# Reading an Antibody Interface on a Ferredoxin, One Substitution at a Time

The target is the ferredoxin subunit of a non-heme iron oxygenase from Acidobacteriota, and the sequence used here may be only one domain of it. Ferredoxins are small iron-sulfur proteins that carry electrons to partner enzymes.

Target sequence: MGRLIKVANKSDLESGNGLCIEVDGRAIAVFNVNGEYFALDNTCIHRGGPLGEGFVDTVNCTVQCPWHGWIYSLQTGEATFNPGSKVEKFAVLVEGEDIKVEFD

The binder is an antibody Fv, made of a heavy-chain variable domain (VH) and a light-chain variable domain (VL). Residues are numbered sequentially along each chain, not by an antibody numbering scheme.

Starting binder, VH and VL: VH: QVQLQESGAEVMKPGASVKISCKATGYTFTSYTIEWMKQRPGGGLEYIGEIVLFLGKGYYNEKFKGKATFTADTSSNTAYMQLSSLTSEDSAVYYCARDDPPIEYWGQGTTLTVSS VL: DIELTQSPATLSVTPGDSVSLSCRASQSVGKRLHWYQQKSHEPPRLLIKYASESLSGIPSRFSGSGSGTDFTLSINSVETEDFGMYFCGQTQGKTVTFGGGTKLEIK

Computed backbone of the complex, before any changes:
């Protein structure tokens, strides 16, 4: 089992929002979609845009990069139109008020 | 085979507009972004911007806003760049390219000459 | 915009020589630095992506190294077909930028 790192409190992350946290020199984006939490590499495949600052679609469970509009599934990390293009997805664990991300 | 075929060389008068085409074959056109670059004689490459085909939306280098306009026709797998209000400074070779990423497959280039 | 400075501007060599070309970024681009070759009257050809990743169809004598702001393209034992222009390009920012190029020419 990998290492769990606290990245936020539940109160810091409302539904429909994302945030960016640096963990071990990596930028990680964490999202809340109607009480379910997701974590992706923050770095858009296209030009490195910050996914944690992107537009979250709570219906389709996606995030759109704020730079050039690339759209990623929060469930898989895959680009919705380019399935061969994906960002790394991380497991999220909620313990009490703590949102934690699992790293290997 | 991924191929990008640009339209032929153009000779234009100052003040005119020109539309350069970039026909894509060998892949699913709407799955990739098409980039546009300018190269003046003896000069380096300059990024004009891109069209994100699955959105149908252009994104522009600030230096080229108002100069360049990107469109596409998905039925013919063709991207277009229109350059307006031409001046001698627009004389260059223009490339379209597919962003994989990174930018990997290039058209052959379209030479534009703007002279009075 | 992130500026890329290439050096030297011109490199004159004899076939069989090994050479290194430099690209320096005005701010960190991580590994998002790519190398292109351009021969006269041809479009650029991608040689190395993401600083050091090789591509199918590119001779193994081409290799890249570096991260952050300092990058090197190495050509081990230059062949006559290698003469031409070499550009670095970065894809870290919203706007792609390219270096001014290094001309590799026969001595």
């Amino acid at each position: 089992m990998g290492r769990l790192i606290k990245v936020a409190n539940k109160s810091d992350l409302e539904s429909g929002n994302g945030l960016c946290i640096e963990v071990d020199g990596r930028a990680i984006a964490v999202f809340n979609v109607n009480g379910e939490y997701f974590a992706l590499d923050n770095t858009c495949i296209h030009r490195g845009g910050p996914l944690g600052e992107g537009f979250v679609d709570t219906v389709n469970c996606t995030v759109q990069c704020p730079w050039h509009g690339w759209i990623y599934s929060l469930q898989t990390g895959e680009a919705t139109f380019n399935p061969g293009s994906k960002v790394e997805k991380f497991a999220v664990l909620v313990e009490g008020e703590d949102i934690k991300v699992e790293f290997d | 085979q991924v191929q990008l075929q640009e339209s032929g060389a153009e000779v234009m008068k100052p003040g005119a507009s020109v539309k350069i085409s970039c026909k894509a074959t060998g892949y699913t056109f709407t799955s990739y972004t098409i980039e546009w670059m300018k190269q003046r004689p003896g000069g380096g490459l300059e990024y004009i911007g891109e069209i994100v085909l699955f959105l149908g939306k252009g994104y522009y280098n600030e230096k080229f806003k108002g100069k360049a306009t990107f469109t596409a026709d998905t039925s013919s797998n063709t991207a277009y760049m229109q350059l307006s209000s031409l001046t001698s400074e627009d004389s260059a070779v223009y490339y379209c390219a597919r962003d994989d990423p990174p930018i990997e497959y290039w058209g052959q280039g379209t030479t534009l000459t703007v002279s009075s | 915009d992130i500026e890329l400075t290439q050096s030297p501007a011109t490199l004159s060599v004899t076939p069989g020589d090994s050479v290194s070309l430099s690209c320096r970024a005005s701010q960190s681009v991580g590994k998002r630095l790519h190398w292109y070759q351009q021969k006269s009257h041809e479009p650029p050809r991608l040689l190395i992506k993401y600083a050091s990743e090789s591509l199918s169809g590119i001779p193994s004598r081409f290799s890249g190294s570096g991260s952050g702001t300092d990058f090197t393209l190495s050509i081990n034992s230059v062949e006559t077909e290698d003469f031409g222009m070499y550009f670095c390009g970065q894809t870290q920012g919203k706007t792609v930028t390219f270096g001014g190029g290094t001309k590799l020419e026969i001595k």

Every structure here is modelled, and every effect on binding comes from a calculation that scores the interface, not from an experiment.

## The site and the starting interface

The antibody faces a patch of the target built mostly from loops. One loop runs from Thr43 to Gly48, a second contains Trp67 and His68, and a third spans Thr80 to Ser85. Strand residues Gln64, Gly69, Trp70 and Ile71 complete the surface. The patch therefore mixes a positive charge (Arg47), two histidines, exposed aromatic rings and accessible backbone.

In the starting model, three VH acids, Glu35, Glu50 and Asp99, form salt bridges with the target's Arg47. Glu50 and Asp99 also hydrogen-bond to the target's His46. Around them, VH Phe54 packs against the target's Phe81, Leu55 against Gly69, Tyr59 against His68, and Pro101 against Ile45 and Trp70. From VL, the Arg32 side chain hydrogen-bonds to the target's backbone at Cys44 and Ile45, Lys94 reaches Trp67 and His68, and Thr91 and Val96 lie against Arg47.

Each mutant below is compared with the baseline, the best design so far. A substitution is carried forward only if it is predicted to improve on that baseline.

## VH p.Ile103Phe

Consider p.Ile103Phe, in CDR-H3, which is predicted to leave binding about as it is. The baseline stays the starting design.

Ile103 sits at the margin of the interface and makes only slight contact with the target's Arg47. Phe103 does no more, despite its larger aromatic ring. Elsewhere, the model loses the salt bridge between VH Asp99 and the target's Arg47, along with the packing of VH Pro101 on Ile45. The contacts do not explain why such losses leave the prediction unchanged.

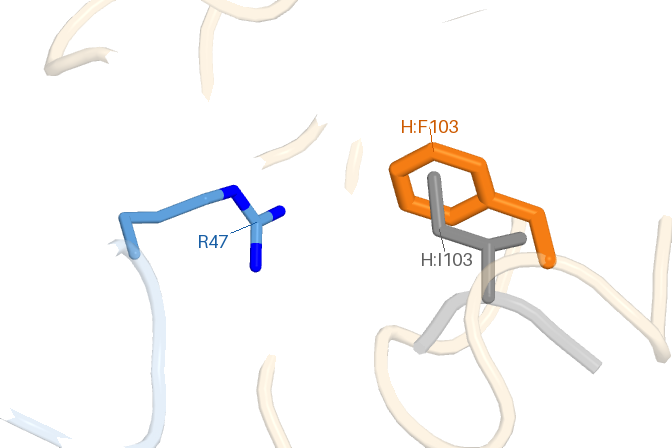
Close-up of VH p.Ile103Phe with the target's Arg47, showing the old side chain in gray, the new one in orange and the target residue in blue. Each close-up shows one of several predicted models, with close polar atoms joined by dashes; the discussion ignores those that don't recur across predictions.

## VH p.Val52Thr

Our calculations indicate that p.Val52Thr, in CDR-H2, is roughly neutral toward complex formation with the target. The baseline is unchanged.

Val52 lies close to the target's His68 but has little contact with it. Threonine is similar in size and adds a hydroxyl group, and in the model its side chain hydrogen-bonds to the backbone of His68. A new hydrogen bond is thus no guarantee of a predicted gain; one possible reason is that it replaces interactions with water that the polar group already had.

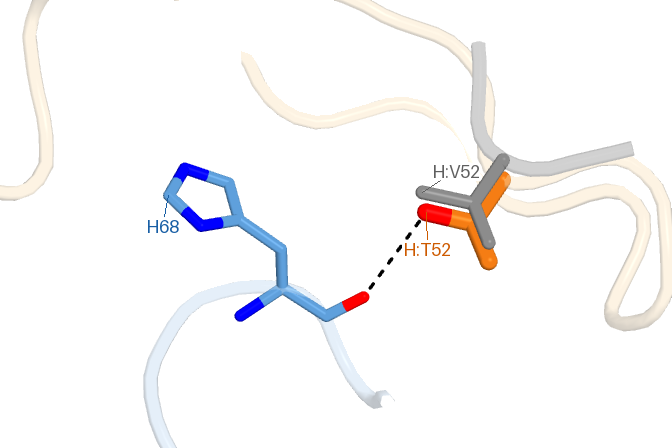
Close-up of VH p.Val52Thr with the target's His68.

## VH p.Glu50Arg

It is p.Glu50Arg, in CDR-H2, that is being evaluated, and the resulting mutant is predicted to be a far looser binder of the target than the baseline. The substitution is dropped.

In the baseline, Glu50 forms a salt bridge with the target's Arg47, hydrogen-bonds to His46 and packs against His68. The mutant's placement on the target is too uncertain for its new contacts to be read. Charge offers a likely reason: arginine replaces a negative partner of Arg47 with a second positive group, so attraction would give way to repulsion.

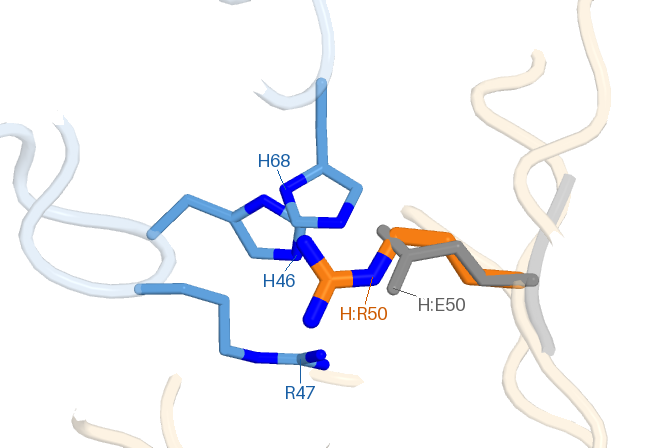
Close-up of VH p.Glu50Arg laid onto the earlier design's pose, with the target's His46, Arg47 and His68.

## VH p.Ser31Pro

Consider p.Ser31Pro, in CDR-H1, which is predicted to make little difference to binding. The baseline still has Ser31.

Ser31 lies near the target's Phe81 and Asn82 without engaging either closely. In the mutant, the backbone of Pro31 hydrogen-bonds to the target's Asn82, and the proline ring packs against Pro83. The model therefore shows more contact but no clear predicted benefit, and the contacts alone do not say why.

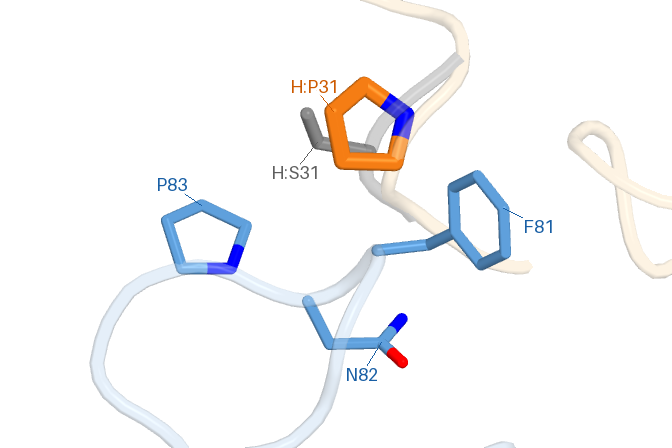
Close-up of VH p.Ser31Pro with the target's Phe81, Asn82 and Pro83.

## VH p.Ser31Asn

Our calculations indicate that p.Ser31Asn, at the same CDR-H1 position, favors complex formation with the target. The mutant becomes the new baseline, so Asn31 is carried forward.

Where Ser31 has only loose contact with the target's Phe81 and Asn82, Asn31 packs against Pro83 and forms a hydrogen bond between its own backbone and that of Asn82. These contacts closely resemble those of the proline mutant, yet the predictions differ. The listed contacts therefore do not explain the advantage of asparagine.

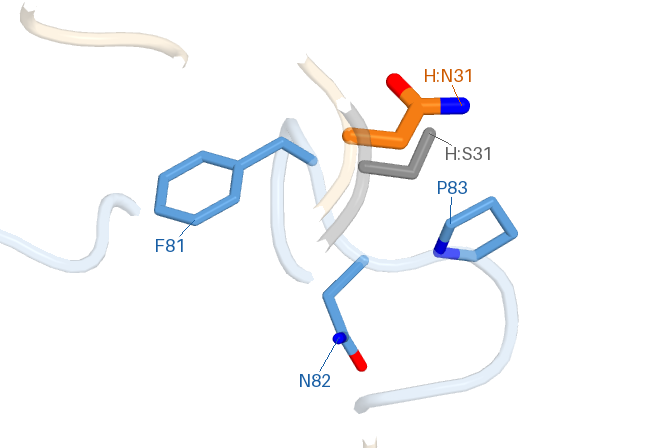
Close-up of VH p.Ser31Asn with the target's Phe81, Asn82 and Pro83.

## VH p.Phe54Tyr

It is p.Phe54Tyr, in CDR-H2, that is being evaluated, and the resulting mutant is predicted to be a tighter binder of the target than the baseline. Tyr54 joins Asn31 in the new baseline.

Phe54 packs against the target's Phe81. Tyrosine keeps the aromatic ring and that contact, and it also packs against Thr80. A plausible reason for the gain is that the added hydroxyl group extends the side chain over more of the target while preserving the ring.

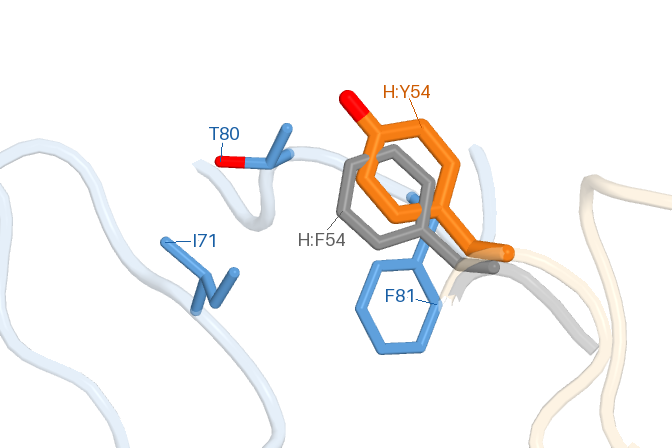
Close-up of VH p.Phe54Tyr with the target's Ile71, Thr80 and Phe81.

## VH p.Thr33Asp

Consider p.Thr33Asp, in CDR-H1, which is predicted to improve binding. Asp33 is carried forward with Asn31 and Tyr54.

Thr33 has only marginal contact with the target's Trp70. Asp33 packs against that residue and hydrogen-bonds to both Trp70 and His46. Nearby, the side chain of VH Tyr59 gains a hydrogen bond to the backbone of the target's His68, while VH Glu50 no longer packs against His68. The likely benefit is that a charged, strongly polar group suits the hydrogen-bonding side chains of His46 and Trp70.

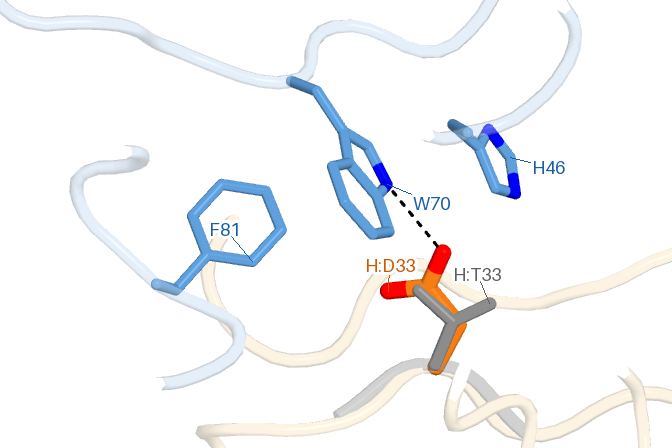
Close-up of VH p.Thr33Asp with the target's His46, Trp70 and Phe81.

## VH p.Leu55Ile

Our calculations indicate that p.Leu55Ile, in CDR-H2, is close to neutral toward complex formation with the target. Leu55 remains in the baseline.

Leucine and isoleucine have the same size and hydrophobic character, and both pack against the target's Gly69. That similarity probably accounts for the result. The mutant does lose the packing of VH Tyr54 on Thr80, so this contact by itself does not appear decisive.

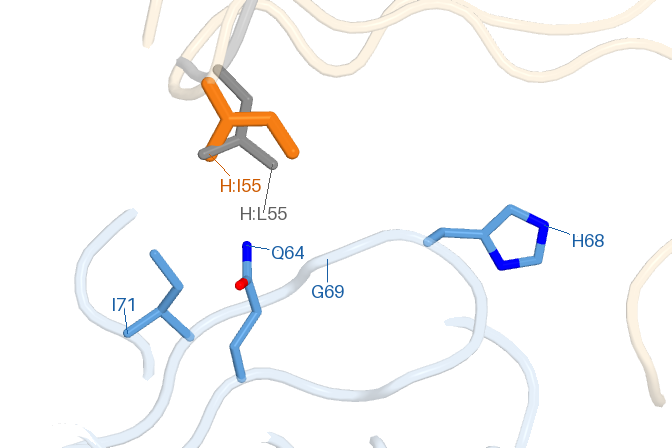
Close-up of VH p.Leu55Ile with the target's Gln64, His68, Gly69 and Ile71.

## VH p.Tyr54His

It is p.Tyr54His, in CDR-H2, that is being evaluated, and the resulting mutant is predicted to be a far looser binder of the target than the baseline. Tyr54 stays.

Tyr54 packs against the target's Thr80 and Phe81, whereas His54 retains only Phe81. VH Pro101 gains packing on Ile45, without rescuing the prediction. Histidine has a smaller, more polar ring than either tyrosine or phenylalanine, so it may be a poorer match for Phe81. The contact changes alone do not account for so large a loss.

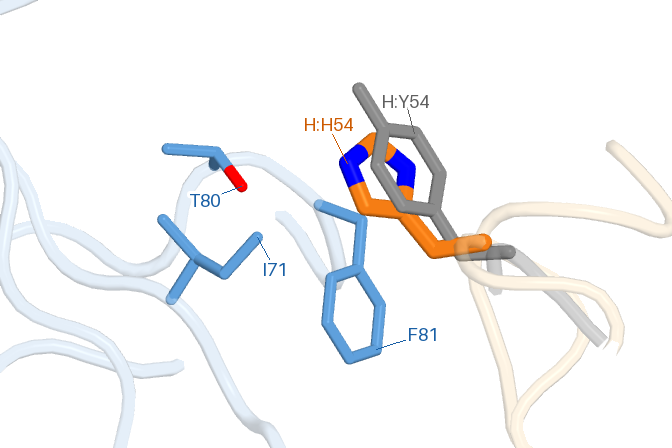
Close-up of VH p.Tyr54His with the target's Ile71, Thr80 and Phe81.

## VL p.Thr91Ser

Consider p.Thr91Ser, in CDR-L3, which is predicted to leave binding roughly where it was. The baseline keeps Thr91.

Thr91 packs against the target's Arg47. Serine lacks threonine's methyl group, and in the mutant it makes only light contact with His46 and Arg47. VH Pro101 also gains packing on the target's Ile45, which may offset the lost contact.

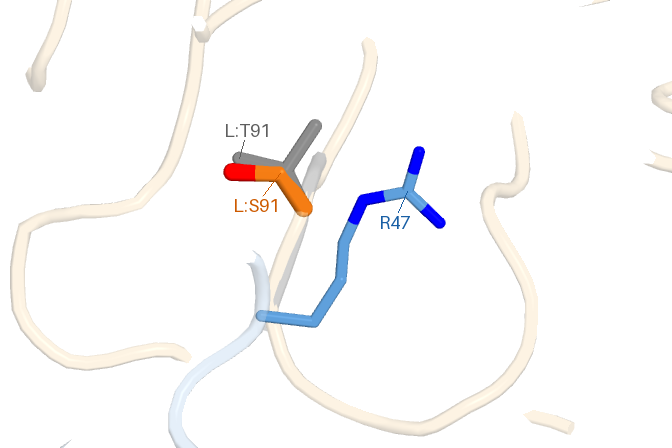
Close-up of VL p.Thr91Ser with the target's Arg47.

## VH p.Tyr32Ile

Our calculations indicate that p.Tyr32Ile, in CDR-H1, strongly disfavors complex formation with the target. Tyr32 is retained.

Tyr32 packs against the target's Asn82 and Pro83. Ile32 keeps only a faint contact with Asn82, and VH Asp33 loses its hydrogen bond to His46. The probable reason is the loss of a broad aromatic side chain that covers this loop, for which the smaller isoleucine does not compensate.

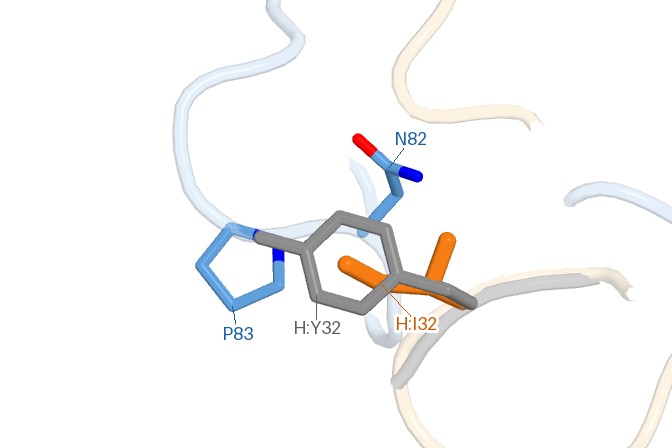
Close-up of VH p.Tyr32Ile with the target's Asn82 and Pro83.

## VH p.Asp100Glu

It is p.Asp100Glu, in CDR-H3, that is being evaluated, and the resulting mutant is predicted to bind the target about as tightly as the baseline. Asp100 is left in place.

The backbone of residue 100 hydrogen-bonds to the target's Asn82 both before and after the substitution. Because the side chain does not make this bond, lengthening it while keeping its charge would be expected to matter little. VH Asp33 again loses its hydrogen bond to His46, this time without a clear predicted penalty.

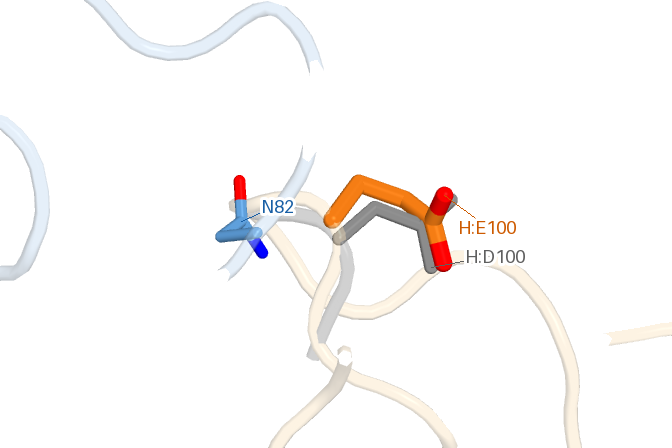
Close-up of VH p.Asp100Glu with the target's Asn82.

## VL p.Gly93Tyr

Consider p.Gly93Tyr, in CDR-L3, which is predicted to worsen binding. Gly93 is kept.

Gly93 forms a backbone-to-backbone hydrogen bond with the target's Arg47. Tyr93 loses it and makes only slight contact with Arg47 and Trp67. The neighboring VL Gln92 gains a backbone-to-backbone hydrogen bond with Gly48, but the side chain of VL Arg32 loses its bond to the backbone of His46. A likely reason is that the bulky side chain does not fit where glycine lets the loop approach closely.

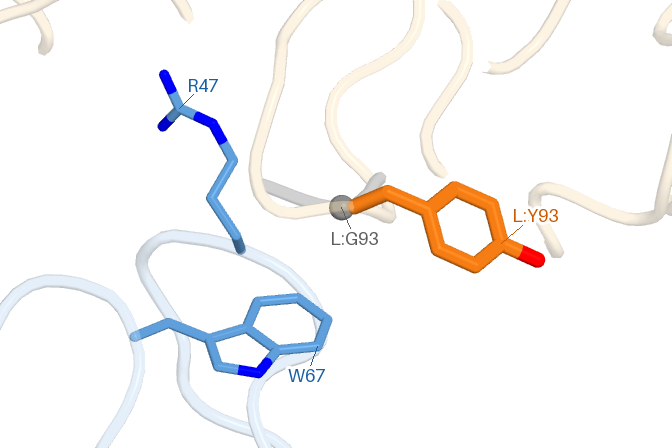
Close-up of VL p.Gly93Tyr with the target's Arg47 and Trp67.

## VL p.Arg32Tyr

Our calculations indicate that p.Arg32Tyr, in CDR-L1, disfavors complex formation with the target. Arg32 remains in the baseline.

The Arg32 side chain hydrogen-bonds to the target's backbone at Cys44, Ile45 and His46, and it packs against Arg47. Tyr32 makes only loose contacts with Thr43, Cys44, Arg47 and Gly48. VH Pro101 gains packing on Ile45, but the prediction still falls. Arginine's long side chain, rich in hydrogen-bonding groups, probably suits this exposed backbone better than tyrosine's single hydroxyl.

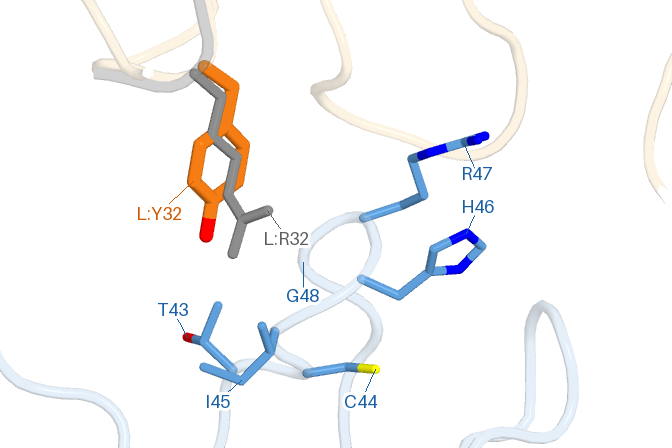
Close-up of VL p.Arg32Tyr with the target's Thr43, Cys44, Ile45, His46, Arg47 and Gly48.

## VH p.Leu55Glu

It is p.Leu55Glu, in CDR-H2, that is being evaluated, and the resulting mutant is predicted to be a looser binder of the target than the baseline. Leu55 is retained.

Leu55 packs against the target's Gly69. Glu55 gives up that contact and hydrogen-bonds to Gln64 instead. Two other bonds disappear: VH Asp33 to His46, and VH Tyr59 to the backbone of His68. A charged group probably suits this position less well than a hydrophobic one, since isoleucine is tolerated here.

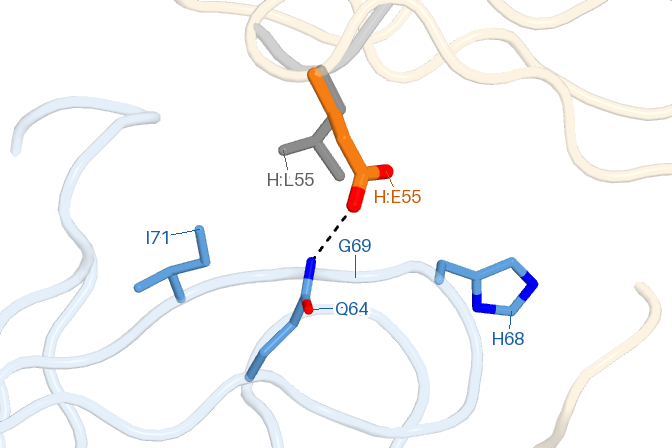
Close-up of VH p.Leu55Glu with the target's Gln64, His68, Gly69 and Ile71.

## The final design

The best design carries three substitutions, all in VH: p.Ser31Asn, p.Phe54Tyr and p.Thr33Asp. It is predicted to bind far better than the starting antibody, and its modelled interface is confident.

Final binder, VH and VL: VH: QVQLQESGAEVMKPGASVKISCKATGYTFTNYDIEWMKQRPGGGLEYIGEIVLYLGKGYYNEKFKGKATFTADTSSNTAYMQLSSLTSEDSAVYYCARDDPPIEYWGQGTTLTVSS VL: DIELTQSPATLSVTPGDSVSLSCRASQSVGKRLHWYQQKSHEPPRLLIKYASESLSGIPSRFSGSGSGTDFTLSINSVETEDFGMYFCGQTQGKTVTFGGGTKLEIK

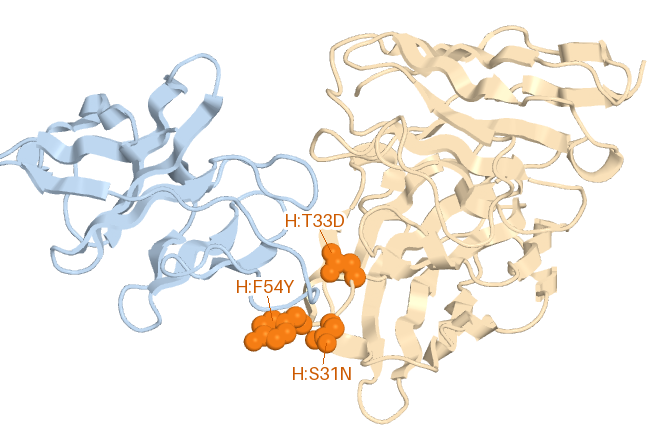
The whole final complex, with the target in pale blue, the binder in pale orange and the side chains that differ from the start shown as orange spheres.

## What this target wants from a binder

The predictions favor negative charge opposite the target's Arg47 and His46. VH Glu50 is the tested example, and reversing its charge is predicted to be very costly. VH Glu35 and Asp99 make similar contacts but are never varied, so their importance is inferred only from the model. At VH 33, aspartate is favored over threonine. Its bond to His46 should not be overvalued, because one mutant loses that bond without a clear predicted penalty.

Along the target's Thr80 to Pro83 loop, the predictions favor tyrosine at VH 54 and VH 32. At position 54, phenylalanine is workable but less favored, and histidine is best avoided. At position 32, isoleucine is a poor replacement. Asparagine is favored at VH 31, although the contacts do not reveal why it surpasses proline. Beside Gly69, VH 55 calls for a hydrophobic side chain: leucine and isoleucine look equivalent, while glutamate is disfavored.

From VL, the predictions favor a long arginine at position 32 to reach the target's backbone, and glycine at position 93, where tyrosine is disfavored. Other positions seem more forgiving of the changes tried: VH 52, 100 and 103, and VL 91. The broader lesson the predictions favor is to match charge, keep well-placed aromatic rings and protect close backbone contacts, without assuming that every added contact brings a predicted gain.